Side-chain swaps in a minibinder against a helix-turn-helix transcriptional regulator

Target, a helix-turn-helix transcriptional regulator: MKTATMRSACPISCTLDVLGDKWSLLIMRDLLLFGTNSFGEFLLSDEKIARNILADRLEVLVKEAFIVKEVSPDNKSKFLYYPTKKGVDLVPMLLQLAAWSQKHNPSCKPKKEVAAYTDSKGKAMRDLKKRIRQ

Starting binder: MSPEDELVYATGQYIRARAKYVKISEKIKKKGATKKRLKKRARLKRKLDRAYEKFLAAALKVVNQ

Predicted starting complex, target first:
């Protein structure tokens, strides 16, 4: 539940209070759409997030219950991240953000994981739906 | 299972399948390709591809409802 110190009760404003920095949604994109889930993998993002910023943002995302942090069973000095149900609920929002951006900025060139959802002609998505529904 | 619950499950399966594929790929880079390791990577790639297809289907259900 939000505290009395919120900027406003508007749900869009509430979302920005938690996810409105430049990095949090990109980390969630990498996790949810690209499937990356280790600190080292997040550091390799095209946007070139700094190590200290990534560490801070992951800590906030854990605290806000978007993700959980686990020790890797194969390397006890390595952490892996997995989304919560709250975190997974961001998938539709991320896809709609990408679709909006691609519609209005044709310089956007999404990776194939995103392109399947943002293809304005829709053919690849319709073909995929037919294959998956079998 | 609701479309949202299906998406939660499929997302987790996709992330775990990818992690396994990455793990064998890193082992091949560090220790070299053997017939056994290459066969395991191919199997894990097929599992990853199937998990991704299920994730995509579940995501489309949620977006399109």
């Amino acid at each position: 539940m939000k505290t009395a110190t919120m900027r406003s009760a508007c749900p869009i404003s509430c979302t920005l209070d938690v996810l409105g920095d430049k990095w949090s949604l990109l980390i969630m994109r990498d996790l949810l759409l690209f499937g990356t889930n280790s600190f080292g993998e997040f550091l390799l993002s095209d946007e070139k997030i700094a190590r200290n910023i990534l560490a801070d943002r992951l800590e906030v995302l854990v605290k806000e219950a978007f993700i959980v942090k686990e020790v890797s069973p194969d390397n006890k000095s390595k952490f892996l991240y997995y989304p919560t149900k709250k975190g997974v609920d961001l998938v539709p929002m991320l896809l709609q953000l990408a679709a909006w951006s691609q519609k209005h900025n044709p310089s956007c060139k999404p990776k194939k994981e995103v392109a399947a959802y943002t293809d304005s002609k829709g053919k690849a998505m319709r073909d995929l739906k037919k294959r998956i529904r079998q | 299972m609701s479309p949202e619950d299906e998406l939660v499950y499929a997302t987790g399966q996709y992330i775990r399948a990818r992690a396994k594929y990455v793990k064998i790929s890193e082992k091949i880079k560090k220790k070299g390709a053997t017939k056994k390791r290459l066969k395991k990577r191919a199997r894990l790639k097929r599992k990853l591809d199937r998990a991704y297809e299920k994730f995509l289907a579940a995501a489309l259900k949620v977006v399109n409802q």

All structures and changes in binding described here were computed, and none was checked by experiment.

Trial 1. Tyr14Ser + Arg18Tyr + Ala59Ser made the binder far less likely to bind than the starting design, by the model. On binder helix 1, Tyr14 had hydrogen-bonded to the backbone of target Leu33 and Phe34, while Arg18 had bonded to the backbone of target Phe34 and Gly35 and formed a salt bridge with Glu41. Ala59, on helix 2, had only grazed the target. The variant could not be placed reliably, plausibly because serine lacks the reach and tyrosine the charge for those links.

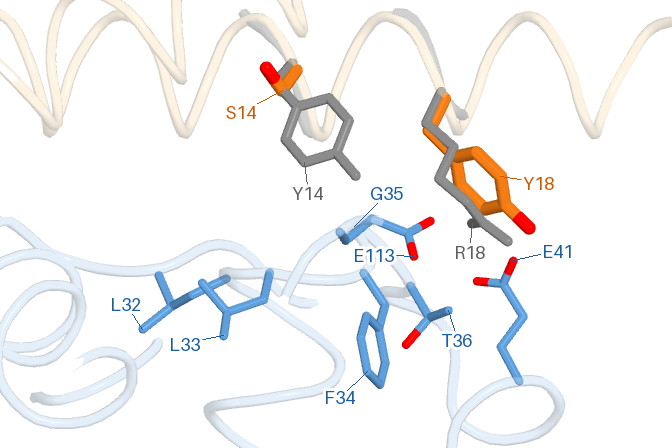
Arg18Tyr and Tyr14Ser laid onto the earlier pose near target Leu33, Phe34, Gly35 and Glu41, with old side chains gray, new ones orange and target residues blue. Only one of the repeated predictions is pictured each time, with dashes for its possible hydrogen bonds; the text goes by what most predictions agree on, which may be fewer bonds.

Trial 2. Tyr14Leu sent computed binding sharply down and left no dependable pose. Leucine's side chain cannot donate a hydrogen bond, so the result suggested that the target backbone around Leu33 and Phe34 needed a polar partner as well as hydrophobic cover.

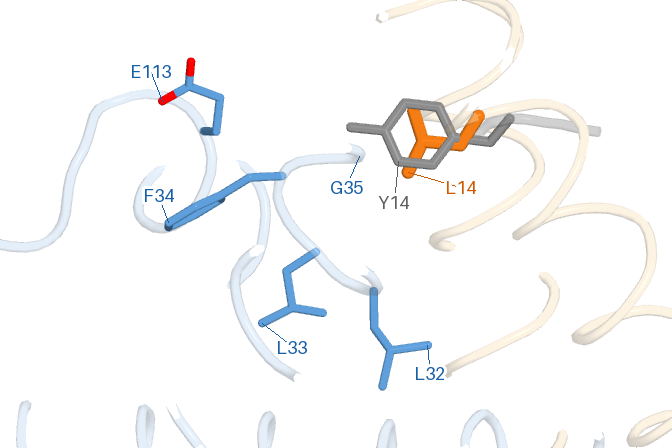
Tyr14Leu beside target Leu32, Leu33, Phe34 and Gly35.

Trial 3. Arg16Gln + Glu26Gly + Phe55Val was predicted to destabilize the complex severely, and its arrangement was uncertain. Binder Arg16 and Glu26 had been marginal to the interface, whereas Phe55 on helix 2 had rested against target Leu33 and Val91. Removing that ring was the likeliest cause, although glycine may also have weakened helix 1.

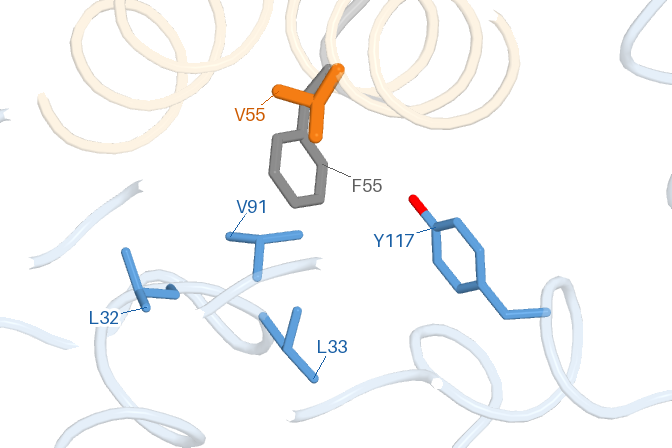
Phe55Val laid onto the earlier pose near target Leu33 and Val91.

Trial 4. With Leu60Ile + Val62Met, computed binding went up, and the variant became the running best. On binder helix 2, Ile60 kept leucine's contact with target Tyr117 and added Ser120, while Met62 only brushed target Pro92, which valine had met more closely. Binder Tyr14 extended its backbone hydrogen bonds to target Leu32 and Gly35, and binder Tyr52 lost its bond to target Glu113. The gain could not be assigned to either swap.

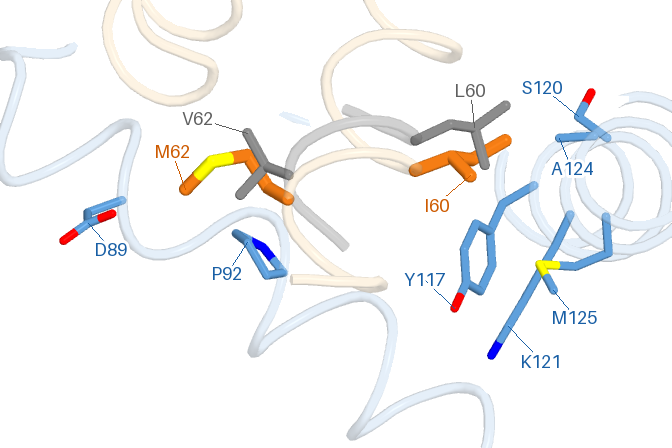
Leu60Ile and Val62Met near target Asp89, Pro92, Tyr117 and Ser120.

Trial 5. Val8Tyr + Tyr14Arg + Glu53Asp was predicted to stabilize the complex and was carried forward. The larger Tyr8 on binder helix 1 covered target Thr84 in addition to Lys85 and Val88. Arg14, a long hydrogen-bond donor like tyrosine, still reached the backbone of target Leu33, though it gave up the bonds to neighboring residues. Binder position 53 had no lasting contact before or after. The wider coverage by Tyr8 may have helped, but it was not tested separately.

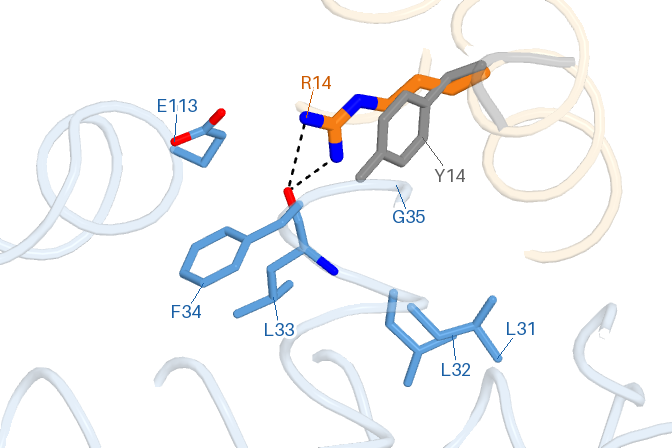
Tyr14Arg beside target Leu32, Leu33, Phe34 and Gly35.

Trial 6. Thr11Ser + Arg16Glu + Tyr52His brought a steep fall in computed binding. Binder Ser11 still met target Val88, but without threonine's methyl group, and Glu16 lost the contact that arginine had made with target Tyr82. Binder His52 stayed against target Glu113 and added a bond to its backbone, while binder Leu56 parted from target Ala116. These modest changes did not readily explain so large a fall.

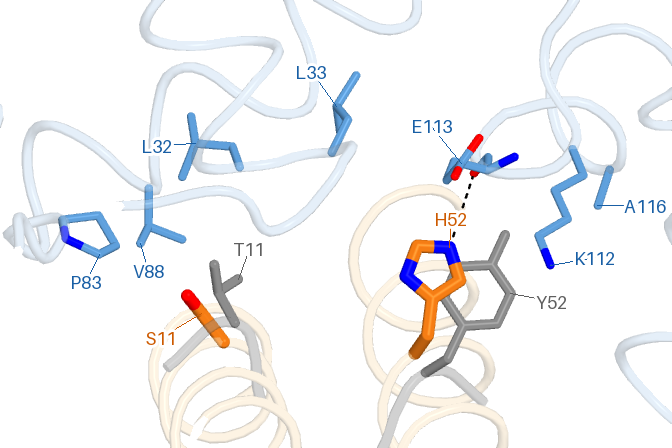
Tyr52His and Thr11Ser near target Val88 and Glu113.

Trial 7. Leu7Met + Ile15Phe left computed binding essentially unchanged, and the running best stood. On binder helix 1, Met7 added target Pro92 to Val88 and Val91, and Phe15 added target Gly35 to Leu31, Asn37, Tyr82 and Pro83. Binder Glu4, however, came close to the similarly charged target Asp89, and binder Tyr8 lost target Thr84, which may have offset the gains.

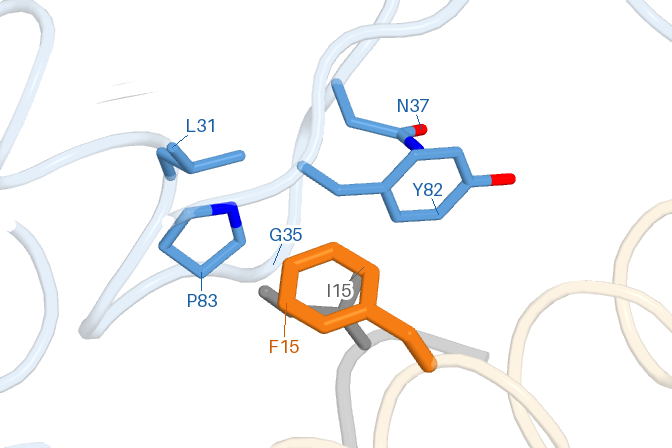
Ile15Phe among target Leu31, Gly35, Asn37, Tyr82 and Pro83.

Trial 8. Ile15Phe + Lys54Arg + Met62Val was more likely to bind, by the model, and replaced the running best. Binder Phe15 again spread across the patch around target Leu31 and Tyr82 to reach Gly35. The restored Val62 lay against target Pro92, and binder position 54 remained outside the interface. New hydrogen bonds joined binder Arg14, Arg18 and Tyr52 to target Leu32, Asn37 and Glu113, respectively. The ring may have helped seat these polar links, but the gain belonged to the three swaps together.

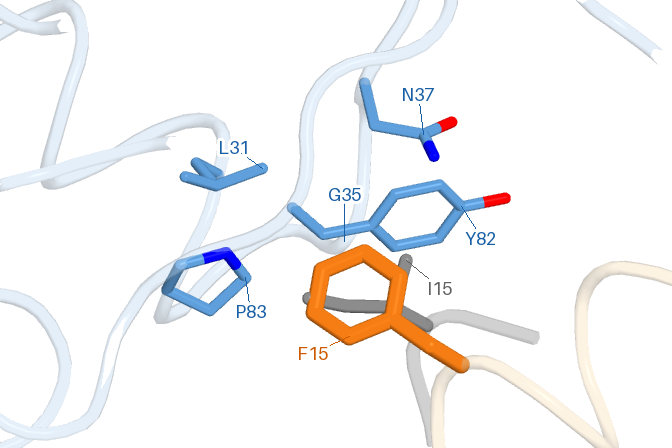
Ile15Phe with target Leu31, Gly35, Asn37, Tyr82 and Pro83.

Trial 9. Arg14Ala + Phe15Val + Ile60Val was predicted to destabilize the complex greatly, and no trustworthy pose emerged. Every swap shortened a contacting side chain. Alanine could not supply binder Arg14's bonds to the backbone of target Leu32 and Leu33, Val15 offered less surface to the Tyr82 patch, and Val60 trimmed a residue that had met target Tyr117 and Met125. The losses probably compounded.

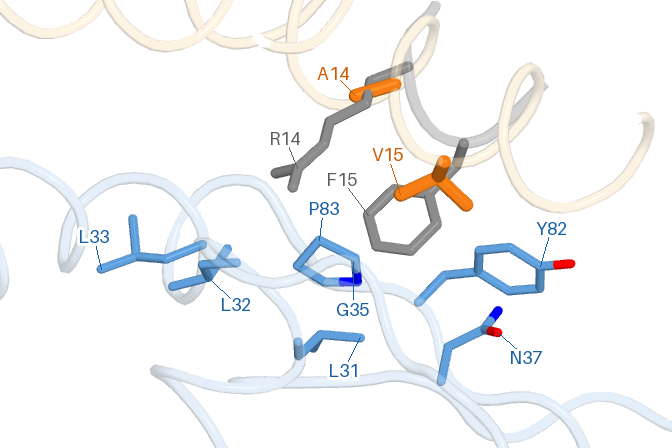
Phe15Val and Arg14Ala laid onto the earlier pose near target Leu31, Leu32, Leu33 and Tyr82.

Trial 10. Phe55Trp lowered computed binding. Tryptophan touched the same target residues, Leu33 and Val91, but elsewhere on helix 2 binder Asp53 lost target Leu128 and binder Val63 lost target Gln96. The bulkier ring may have nudged the helix away without finding any new surface.

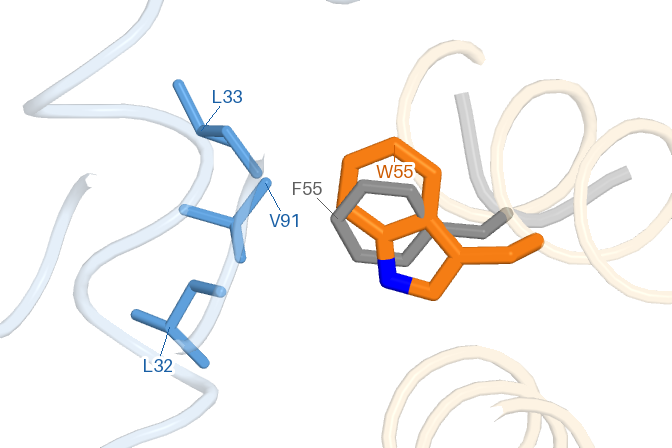
Phe55Trp against target Leu32, Leu33 and Val91.

Trial 11. Phe15Asn + Tyr52Trp + Ile60Leu left the binder much less likely to bind, by the model, and changed its pose. Binder Asn15 hydrogen-bonded to target Asn37 but abandoned the rest of phenylalanine's patch. Binder Trp52 moved from target Glu113 to the stretch from Leu32 to Gly35, and Leu60 made no persistent contact. A polar link at position 15 apparently did not replace broad nonpolar coverage, although the shifted pose obscured each swap's share.

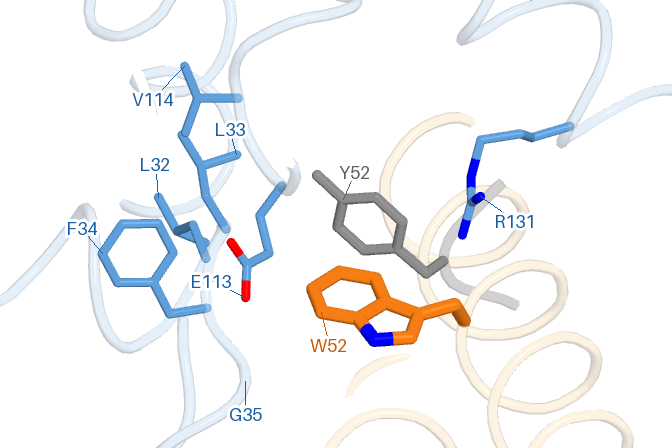
Tyr52Trp near target Leu32, Leu33, Phe34, Gly35 and Glu113.

Trial 12. Computed binding went down with Arg14His + Arg18Lys + Ile60Val. Binder Lys18 preserved arginine's hydrogen bonds to target Gly35 and Asn37 and its salt bridge with Glu41, while Val60 kept target Tyr117 and traded Met125 for Ala116. The shorter His14 lost the backbone bonds to target Leu32 and Leu33 and only skimmed Gly35, making it the leading suspect. Binder Tyr52 also lost its bond to target Glu113.

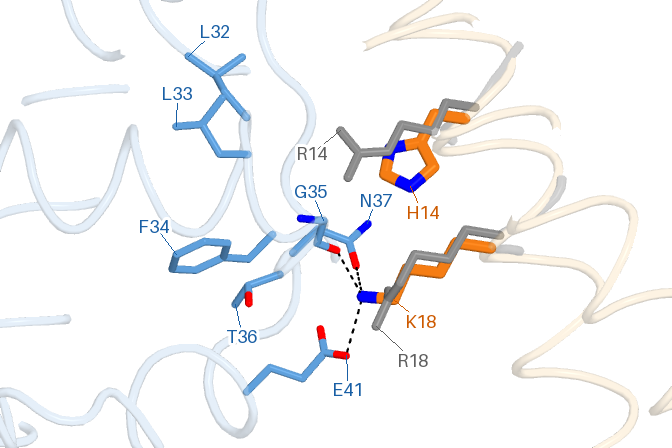
Arg18Lys and Arg14His near target Leu32, Leu33, Gly35, Asn37 and Glu41.

Trial 13. Leu7Phe + Phe15Leu caused a large drop in computed binding, with no settled placement on the target. A rigid ring at binder position 7 may have crowded target Val88 and Val91, or Leu15 may have fitted poorly against target Leu31, Tyr82 and Pro83. Both swaps were hydrophobic, which pointed to shape as the problem.

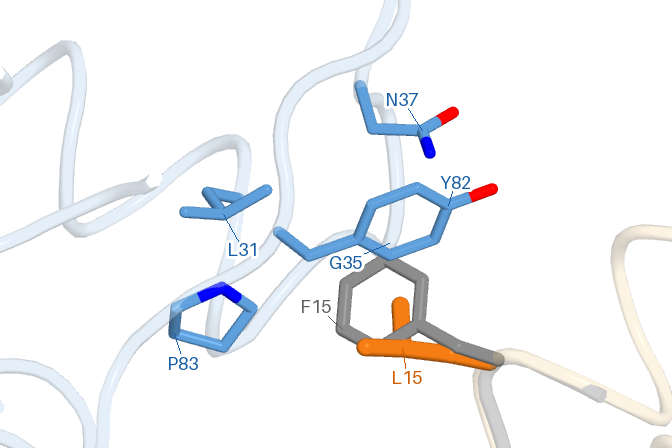
Phe15Leu laid onto the earlier pose near target Leu31, Asn37, Tyr82 and Pro83.

Trial 14. Asp5Met + Tyr8Thr + Leu56Met was predicted to be strongly destabilizing. Binder Met5 forfeited aspartate's salt bridge with target Lys85 and found no other partner. Thr8 still touched target Lys85 but lost Val88, and on helix 2 Met56 exchanged target Leu128 for Leu95. Weakening both the charge pairing and the nonpolar contact near the start of helix 1 was a plausible cause.

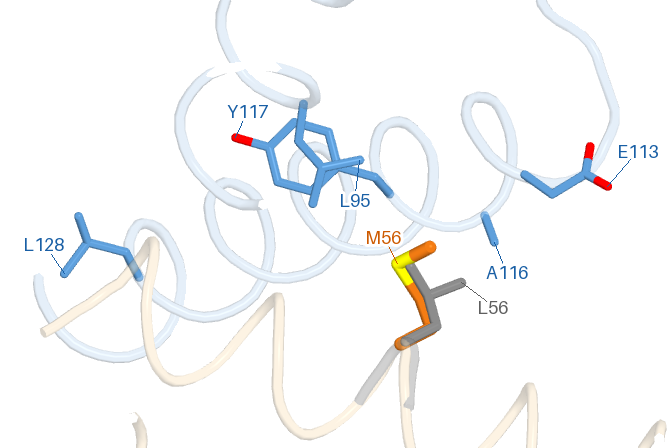
Leu56Met near target Leu95, Tyr117 and Leu128.

Trial 15. Tyr8Trp + Arg18Asn + Phe55Ile was far less likely to bind, by the model, which could not position it with confidence. Short, neutral Asn18 could not reproduce the binder's salt bridge with target Glu41, Ile55 removed the ring from target Leu33 and Val91, and Trp8 added bulk beside target Lys85 and Val88. Any of these could have contributed.

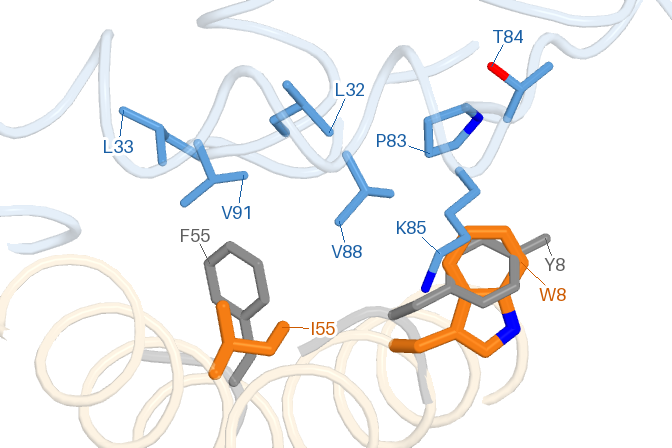
Tyr8Trp and Phe55Ile laid onto the earlier pose near target Leu33, Lys85, Val88 and Val91.

Trial 16. Leu7Met + Tyr8Ser drove computed binding far down, leaving the pose undetermined. Methionine had been accommodated at binder position 7 in trial 7, so suspicion fell on Ser8. A small polar side chain would offer little to target Val88 or the aliphatic stem of Lys85, which both valine and tyrosine had covered.

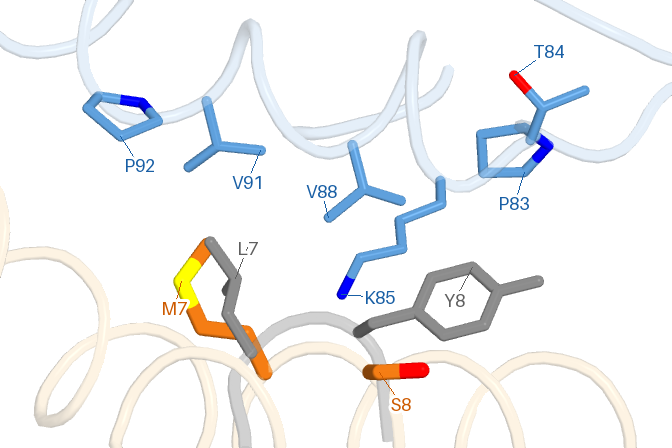
Tyr8Ser and Leu7Met laid onto the earlier pose near target Lys85, Val88, Val91 and Pro92.

Trial 17. Val63Leu made no appreciable difference to computed binding and was not kept. At the end of binder helix 2, leucine retained target Pro92, Gln96 and Tyr117 and added Leu95, while binder Lys45 drew near the likewise positive target Lys112. The site seemed to accept the extra bulk without net benefit.

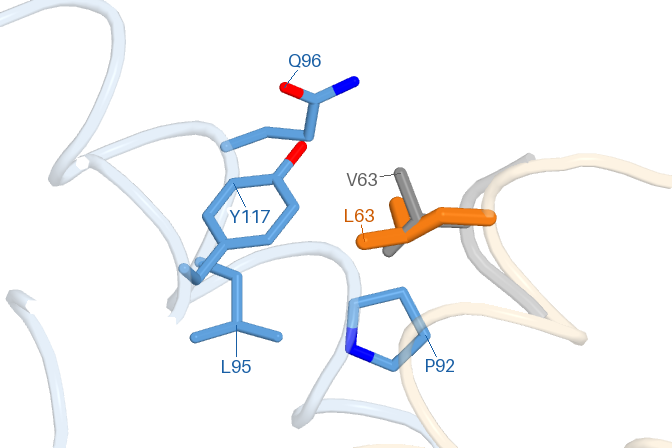
Val63Leu among target Pro92, Leu95, Gln96 and Tyr117.

Trial 18. Phe55Leu was predicted to destabilize the complex drastically and gave no reliable pose. Leucine kept the hydrophobic character but lacked the flat ring that had lain against target Leu33 and Val91. Together with the milder loss from tryptophan, this implied a site closely matched to phenylalanine's size and shape.

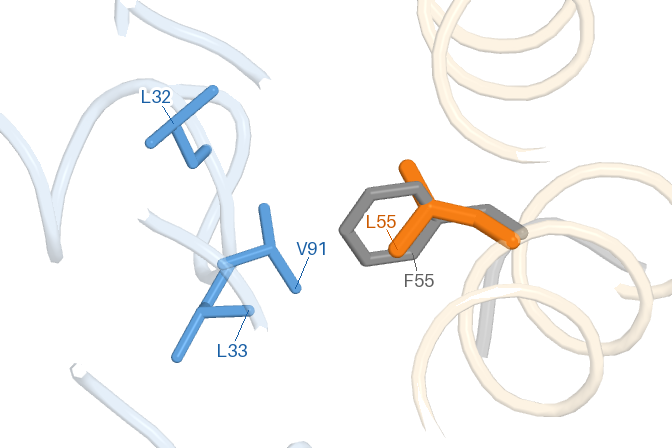
Phe55Leu laid onto the earlier pose near target Leu32, Leu33 and Val91.

Trial 19. Leu7Met raised computed binding and became the running best. The longer, flexible side chain kept target Val88 and Val91 and reached Pro92. Binder Tyr8 gained a hydrogen bond to target Asp89, and binder Leu56 gained contact with target Leu95, suggesting a snugger fit of both helices. Because this variant differed from that of trial 16 only at position 8, the earlier loss could be traced to Tyr8Ser.

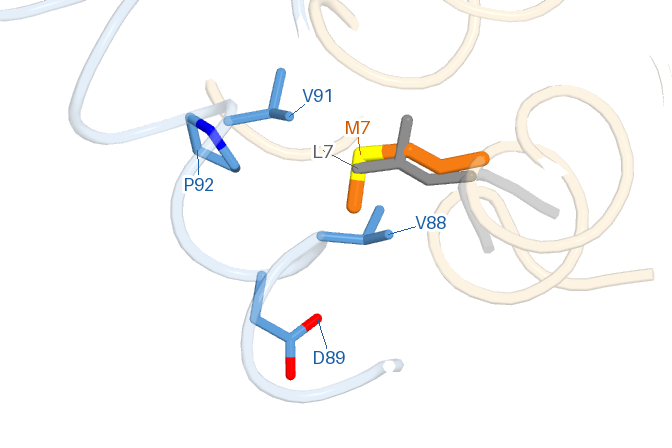
Leu7Met beside target Val88, Asp89, Val91 and Pro92.

The best design overall came from trial 19 and carried Leu7Met + Val8Tyr + Tyr14Arg + Ile15Phe + Glu53Asp + Lys54Arg + Leu60Ile. By the model, it was far more likely to bind than the starting design, and its interface was predicted with confidence.

Final binder: MSPEDEMYYATGQRFRARAKYVKISEKIKKKGATKKRLKKRARLKRKLDRAYDRFLAAAIKVVNQ

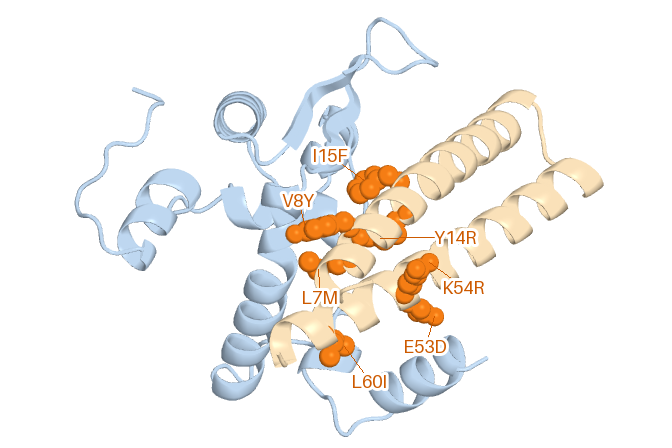
The whole final complex, with the target pale blue, the binder pale orange and the side chains that differ from the start as orange spheres.

On binder helix 1, the predictions favored nonpolar coverage of the target helix bearing Val88, Val91 and Pro92, supplied by flexible Met7, Tyr8 and Thr11, with Tyr8 also bonding to target Asp89. Binder position 14 called for a long donor, arginine or tyrosine, able to reach the target backbone around Leu33. Phenylalanine at binder position 15 covered the patch formed by target Leu31, Tyr82 and Pro83, where isoleucine was also tolerated. A long cation at position 18 linked target Gly35, Asn37 and Glu41, and binder Lys23 paired with target Asp74.

On helix 2, the predictions favored phenylalanine at position 55, against target Leu33 and Val91. Around it, binder Tyr52 bonded to the backbone of target Glu113, Asp53 paired with target Arg131, and aliphatic residues at 56, 60, 62 and 63 covered target Pro92, Leu95, Tyr117, Met125 and Leu128.

The swaps most clearly disfavored by the predictions were serine at binder position 8, leucine at 14, and leucine or tryptophan at 55. Shrinking position 15 and removing the charge at 5 or 18 also accompanied large predicted losses, but only in combination with other swaps, so these were less certain things to avoid.